# Editing a minibinder against a DUF1795 domain-containing protein

The target was a DUF1795 domain-containing protein from the Bacteroidota/Chlorobiota group.

Target sequence: MKNTITVLLLFLSISAIYGQVKKEIENGIFITFPNEPKYQVTTQATTYVASSENCLFISIVQHNVIPNYPQFLKDKKNWGDEQLKKVEDSFLDNAVKGKLDYTGNQGEVSDIKVGDFRGRKIEYSAVNPVTGKRGKRYSVILLVRDRMISCDAILNNELPISAKEKESFLNSITTRP

Starting binder: MEEAEEIALEYLKAAEGTKLSGRADAIMAALFMLRYFGPDSDDPEAVERLIRRLEKKLVKLIKKISKKQ

Predicted starting complex, target first:
Amino acid sequence: MKNTITVLLLFLSISAIYGQVKKEIENGIFITFPNEPKYQVTTQATTYVASSENCLFISIVQHNVIPNYPQFLKDKKNWGDEQLKKVEDSFLDNAVKGKLDYTGNQGEVSDIKVGDFRGRKIEYSAVNPVTGKRGKRYSVILLVRDRMISCDAILNNELPISAKEKESFLNSITTRP
Amino acid sequence: MEEAEEIALEYLKAAEGTKLSGRADAIMAALFMLRYFGPDSDDPEAVERLIRRLEKKLVKLIKKISKKQ
Repeated sequence: MKNTITVLLLFLSISAIYGQVKKEIENGIFITFPNEPKYQVTTQATTYVASSENCLFISIVQHNVIPNYPQFLKDKKNWGDEQLKKVEDSFLDNAVKGKLDYTGNQGEVSDIKVGDFRGRKIEYSAVNPVTGKRGKRYSVILLVRDRMISCDAILNNELPISAKEKESFLNSITTRP
Repeated sequence: MEEAEEIALEYLKAAEGTKLSGRADAIMAALFMLRYFGPDSDDPEAVERLIRRLEKKLVKLIKKISKKQ
């Protein structure tokens, strides 16, 4: 009797965790949303959005940010690691600048890697367009082949649970080997 | 300067165009927040005006991005 009740409570706990939805947002790139995201596909981008009580979550996959990608692949074969890094840095740094210039903010920017893909992590303060209030916003931007992927967590409040949900979302970005 | 380094410099210049992509990312994020989470706001007409303004900016920006491709 007690073991049956304990197992049932464990399954109920697992079901609450199962509200999370793992999505392949780009070939070989996965992220976990707190619930089934809404999405839209256009020629320029695919966008995913979900929310919890505490955060808004957005992933955007922009297409074709490296023009003529077949030629890029040929050209990069002739670069050493430092030259390739400079080229990748230029794509990433310009994208970060465009994003931050629009929000009117200085951000704390650092390097990250997810699998073999290089990116930037951004911590900044911006106006939430839904609430009209300034709040914390966290972004991860990745350069994946000729795509630019951004994943944003926008905190609705300053509760510790909001920071935990932001970490869970952004740390859930994974790659297929 | 070797040919490979000259080609890499051309990509550094081309990469300046991703500034437009970064701006588009910021606008799309704002627009989707408003579309999916804005309808229950205290001032839905203000939300609709902001949506229309952002849509105009995005259309212009996407046209500019497409010309560079």

All structures and binding effects described here were predicted by computation, so none should be taken as an experimental result.

## Step 1: G22S and A29I

G22S with A29I was predicted to destabilize the complex severely. Binder Gly22 had only grazed target Ala95, Gly98 and Lys99. Serine hydrogen-bonded to the Ala95 backbone and isoleucine reached target Ile60, but binder Thr18 lost its hydrogen bonds. Crowding from either edit was a plausible cause, and the starting design remained the current lead.

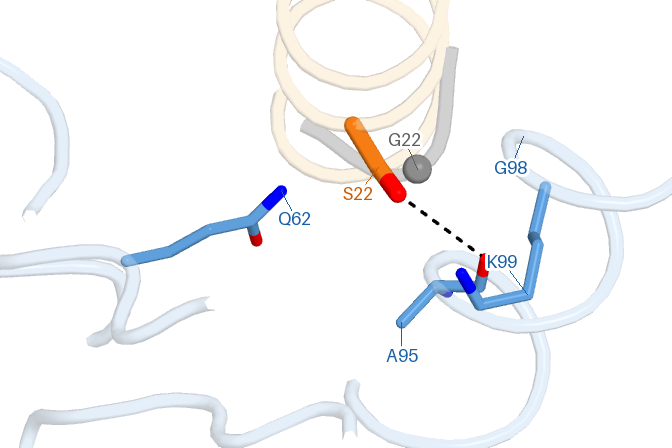
G22S near target Ala95, Gly98 and Lys99, with the old side chain gray, the new one orange and target residues blue. Each close-up shows one of several predicted models, with close polar atoms joined by dashes; the text follows the consensus of the predictions, so the two can differ.

## Step 2: S21A and A24Q

Combining S21A and A24Q left predicted stability about unchanged. Binder position 21 bonded to target Gln62 through its backbone, which alanine preserved. The new glutamine settled against Gln62 while binder Met28 left it, perhaps an even trade.

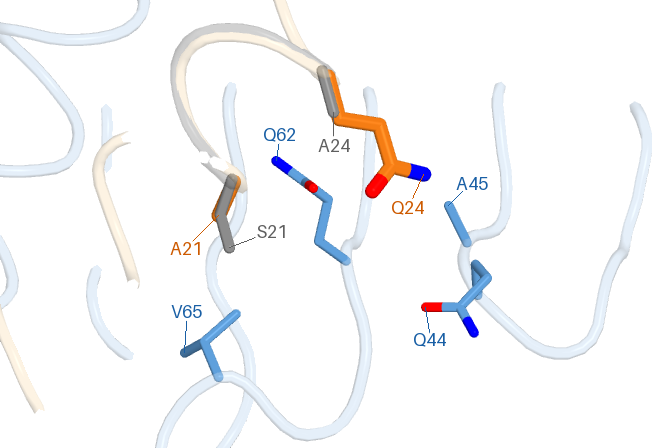
S21A and A24Q beside target Gln62 and Val65.

## Step 3: A15I and I65T

A15I plus I65T was expected to hurt badly. Binder Ala15 had rested against target Ser90 and Phe91, with a backbone hydrogen bond to Asn94. Isoleucine lost that bond, possibly by wedging the helices apart. Threonine gave up only a faint contact with target Gln44.

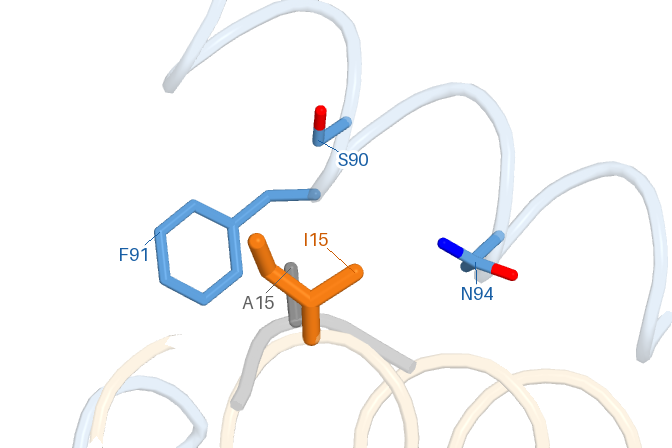
A15I against target Ser90, Phe91 and Asn94.

## Step 4: K19R and I65T

K19R with I65T made little predicted difference. Arginine kept lysine's contacts with target Asn94 and Lys97 and added a salt bridge to Asp101, without evident net benefit. Because I65T was tolerated here, A15I became the likelier culprit in step 3.

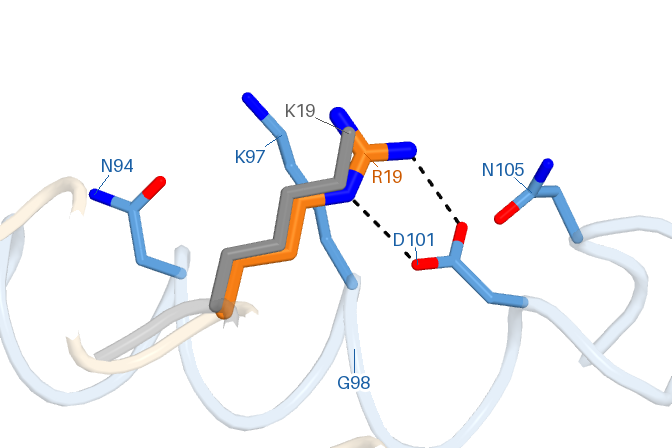
K19R near target Asn94, Lys97 and Asp101.

## Step 5: L12V and M33W

For L12V and M33W, the prediction was a strongly destabilized complex. Binder Met33 had nestled among target Leu56, Ile58, Pro129 and Ile154. Tryptophan kept only Leu56 of these and turned toward Val49 and Ser51, suggesting that its rigid ring fitted poorly. Valine also lost leucine's backbone hydrogen bond to target Ser90.

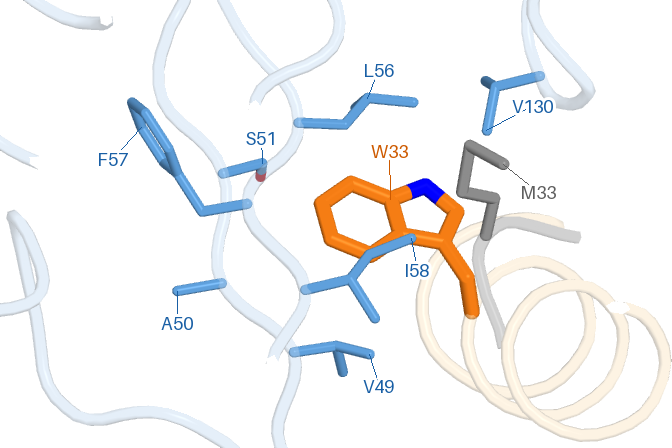
M33W among target Val49, Ser51, Leu56 and Ile58.

## Step 6: A8G and A26T

A8G together with A26T was expected to hurt greatly. Glycine gave up most of alanine's packing against target Trp79 and Gln83, and it generally weakens helices. Threonine stayed on target Tyr102, but neighboring binder Asp25 lost its salt bridge to target Lys99 and hydrogen bond to Ser150. Either edit could have been responsible.

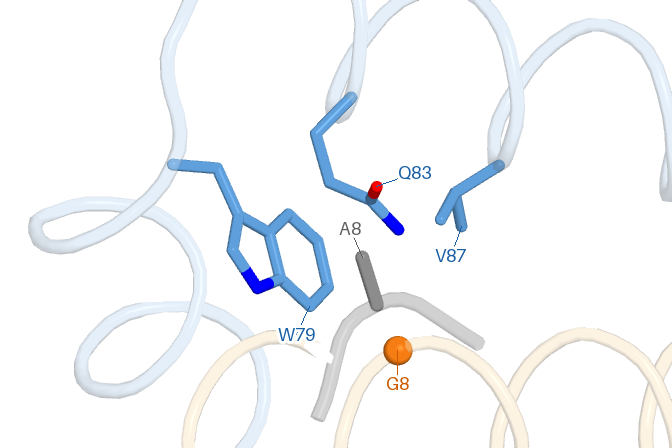
A8G facing target Trp79, Gln83 and Val87.

## Step 7: K19H and M33Y

Pairing K19H with M33Y was predicted to destabilize the complex sharply. Histidine gained a hydrogen bond to target Asp101, but tyrosine, like tryptophan earlier, lost methionine's contacts with target Ile58 and Ile154. That hydrophobic site seemed to suit a flexible chain better than a ring.

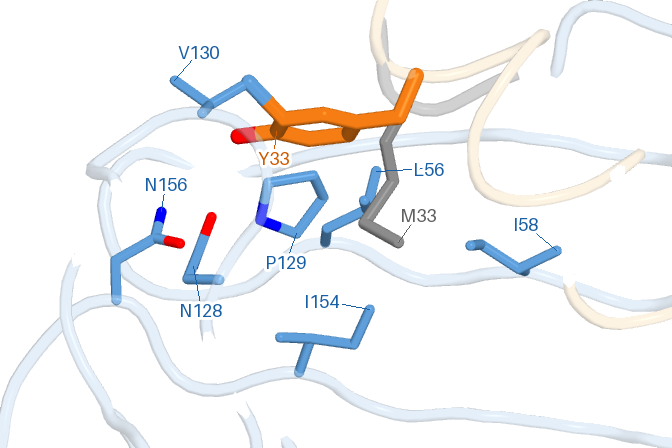
M33Y near target Leu56, Ile58, Pro129 and Ile154.

## Step 8: Y36E and F37Y

Y36E and F37Y were expected to hurt substantially. Glutamate formed a salt bridge with target Lys38 but lost Val49. Binder Phe37 had covered target Val49, Leu56 and Val130, whereas tyrosine merely brushed Ser51, and the binder shifted position. The charge pair apparently could not repay the lost hydrophobic packing.

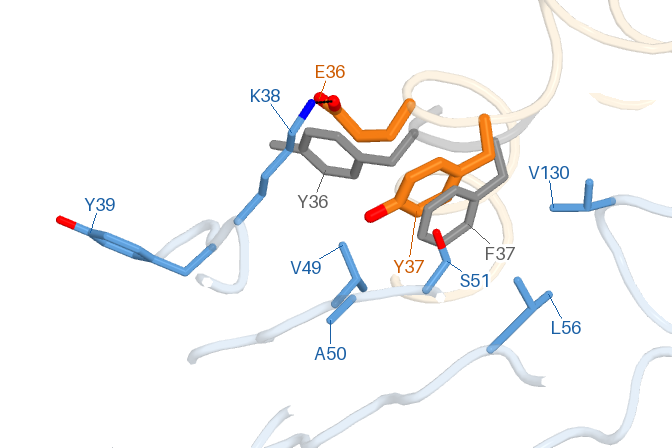
Y36E and F37Y near target Lys38, Val49, Ser51 and Leu56.

## Step 9: A26W and A29L

A26W with A29L was predicted to destabilize the complex heavily. The binder's alanines had sat against target Tyr102 and Ile58, respectively. The variant could not be placed reliably, so overcrowding was only a guess.

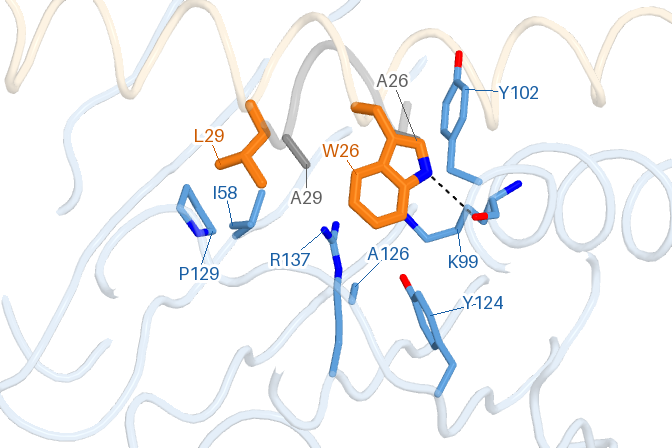
A26W and A29L near target Ile58, Lys99 and Tyr102.

## Step 10: K19R and G22D

K19R plus G22D was expected to hurt severely, and no dependable binding arrangement emerged. K19R had been tolerated in step 4, which pointed to G22D. Replacing glycine probably pushed a charged side chain into scant space beside target Ala95 and Gly98.

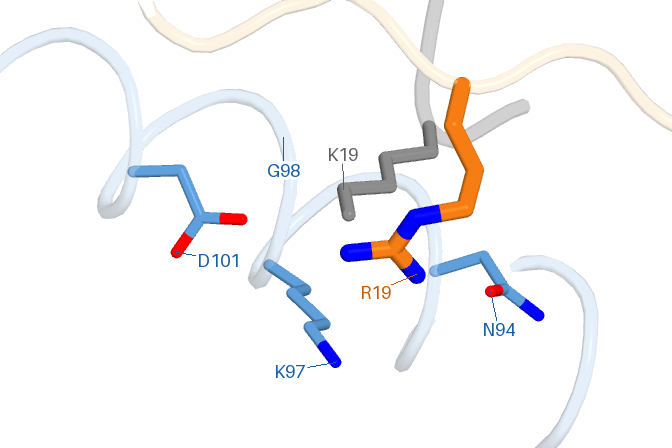
K19R near target Lys97 and Asp101, with the variant laid onto the earlier design's pose.

## Step 11: A4I and Y11F

A4I and Y11F were predicted to destabilize the complex greatly, leaving the binder's placement uncertain. Binder Ala4 had contacted target Asn78 and Trp79, while binder Tyr11 had hydrogen-bonded to target Asp75 and the Phe72 backbone. Removing its hydroxyl may have released an anchor, although A4I could have contributed.

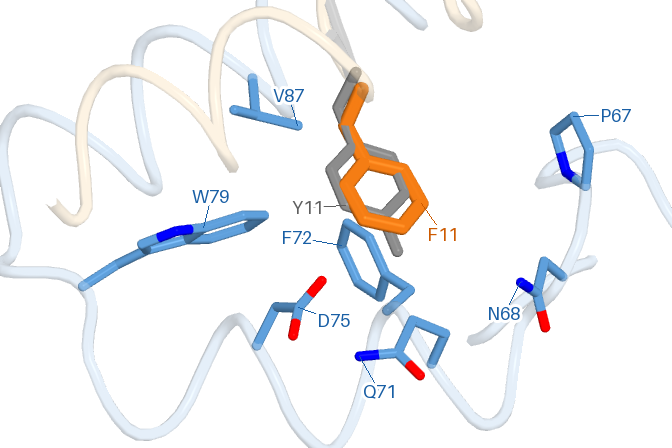
Y11F among target Phe72, Asp75, Trp79 and Val87.

## Step 12: E16Q and I65V

E16Q with I65V was expected neither to help nor to hurt. Before and after, these binder positions only skimmed target Asn94 and Gln44, respectively, so conservative swaps probably had little to alter.

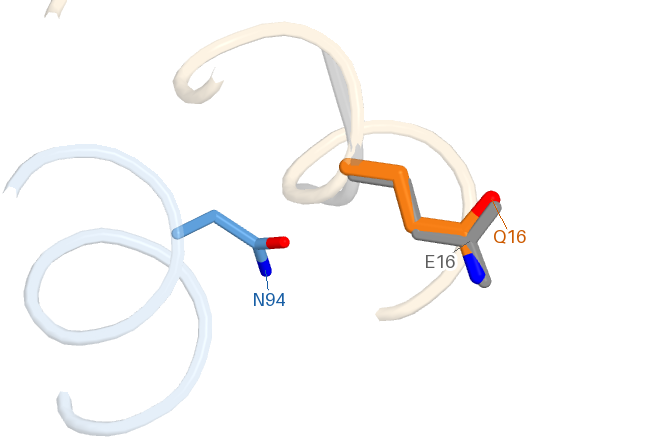
E16Q beside target Asn94.

## Step 13: A4F and A8F

Predicted stability held roughly steady with A4F and A8F. Binder Phe8 extended its packing to target Lys86 and Val87, but backbone hydrogen bonds to target Trp79 and Asn94 disappeared, perhaps cancelling the gain. Room for a ring at binder position 4 also cast more suspicion on Y11F in step 11.

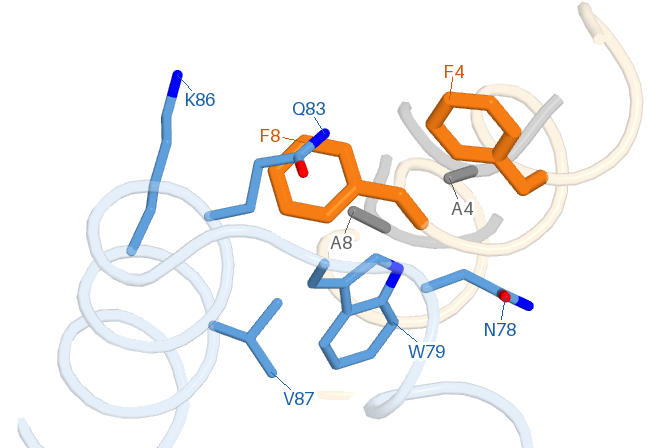
A4F and A8F near target Asn78, Trp79, Lys86 and Val87.

## Step 14: I7A and I27F

I7A and I27F came out about neutral in the prediction. Alanine still touched target Asp75, and phenylalanine still met target Tyr102, suggesting some freedom in side-chain size at both positions.

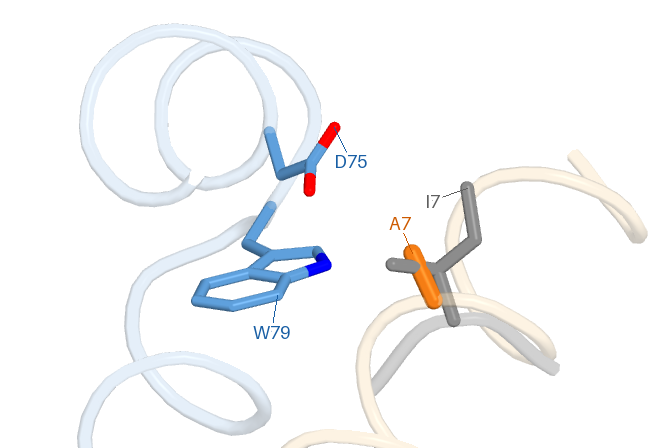
I7A beside target Asp75 and Trp79.

## Step 15: F37L and L54F

F37L with L54F was expected to hurt considerably. Of the broad patch under binder Phe37, leucine retained only target Val130. That loss seemed the likelier cause, though binder position 54, which made no lasting target contact, could have affected the fold.

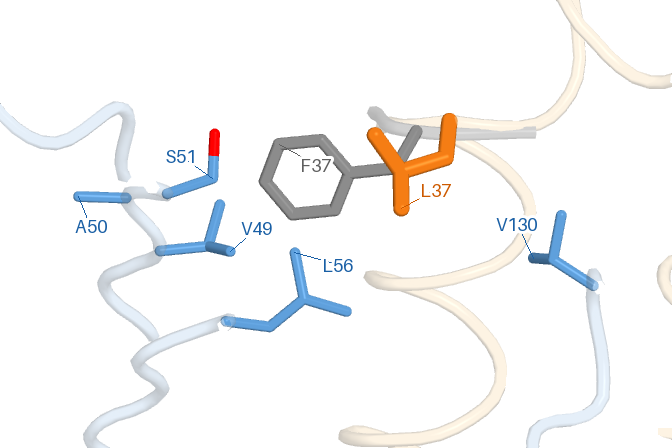
F37L near target Val49, Leu56 and Val130.

## Step 16: Y11I and L12V

Y11I and L12V were predicted to destabilize the complex drastically. Both original residues had leaned on target Val87, and the variant had no trustworthy placement. Loss of tyrosine's ring and hydroxyl, or the poorer helix formation of beta-branched residues, could have mattered. The starting design was still the current lead.

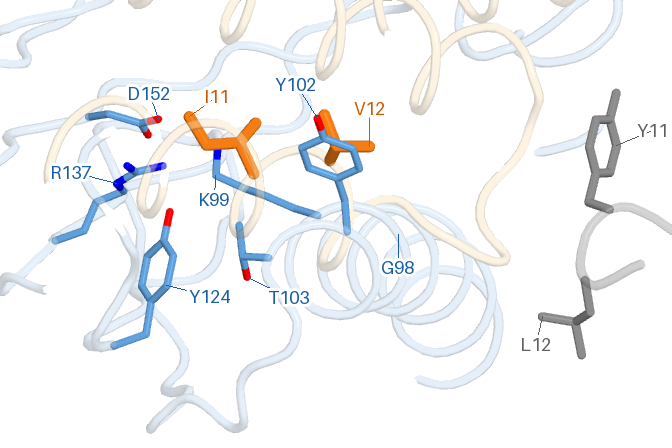
Y11I and L12V with target Lys99, Tyr102 and Tyr124, the variant laid onto the earlier design's pose.

## Step 17: T18S and R23Q

T18S with R23Q was predicted to stabilize the complex, and both were carried into the current lead. Serine lost threonine's hydrogen bonds to the backbone of target Phe91 and Ala95, but stayed against both and added Asn94. Glutamine kept arginine's contacts with target Gly98 and Tyr102 and hydrogen-bonded to Asp101. Less positive charge near target Lys99 may have helped, but neither edit was tested alone.

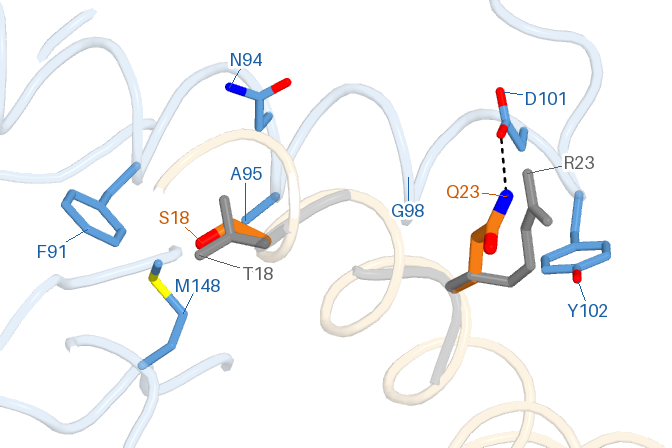
T18S and R23Q along target Phe91, Ala95, Asp101 and Tyr102.

## Step 18: K19Y and S21F

Added to the current lead, K19Y and S21F were expected to help further, and both were kept. Binder Lys19 had by now formed a salt bridge to target Asp101 but still sat near the like-charged target Lys97. Tyrosine removed that pairing, lay across target Asn94, Lys97 and Gly98, and hydrogen-bonded to Asp101 as binder Gln23 let go of it.

Binder Phe21 kept the backbone bond to target Gln62 and added packing against Gln62 and Val65. Both rings plausibly buried more surface, though their contributions could not be separated.

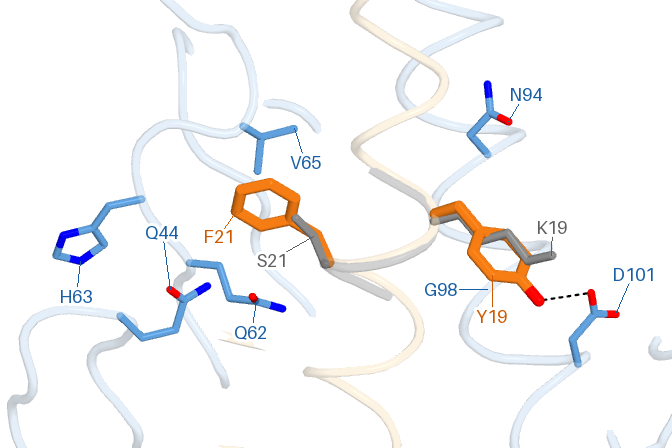
K19Y and S21F near target Gln62, Val65, Asn94 and Asp101.

## The resulting design and what the target wants

The best design carried T18S, K19Y, S21F and R23Q. It was predicted to form a far more stable complex than the starting binder, with a confidently modelled interface.

Final binder: MEEAEEIALEYLKAAEGSYLFGQADAIMAALFMLRYFGPDSDDPEAVERLIRRLEKKLVKLIKKISKKQ

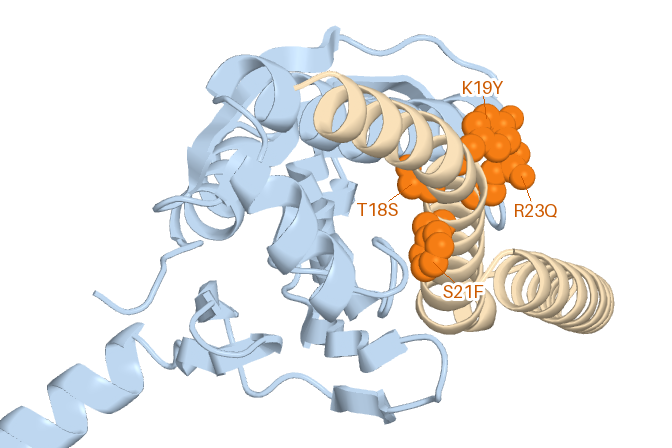
The final complex, with the target pale blue, the binder pale orange and side chains changed from the start as orange spheres.

The predictions favored an interface carried by the binder's first helix. They appeared to prefer Tyr11 for hydrogen bonds to target Phe72 and Asp75, flexible Met33 near target Pro129 and Ile154, and a nonpolar ring at 37, although that ring's partners had shifted to target Val130 and Asn156 by the end. Binder Asp25, never edited, paired with target Lys99. The gains came in pairs: small polar Ser18 with neutral Gln23, then aromatic Tyr19 with Phe21.

The predictions disfavored variants that enlarged binder Ala15, Gly22, Ala26 or Ala29, or placed glycine at 8, valine at 12, a ring at 33 or glutamate at 36. Since every edit had a partner, these preferences were inferences. Overall, they favored small residues where the helix lay close to the target, and rings where there was room to cover more surface.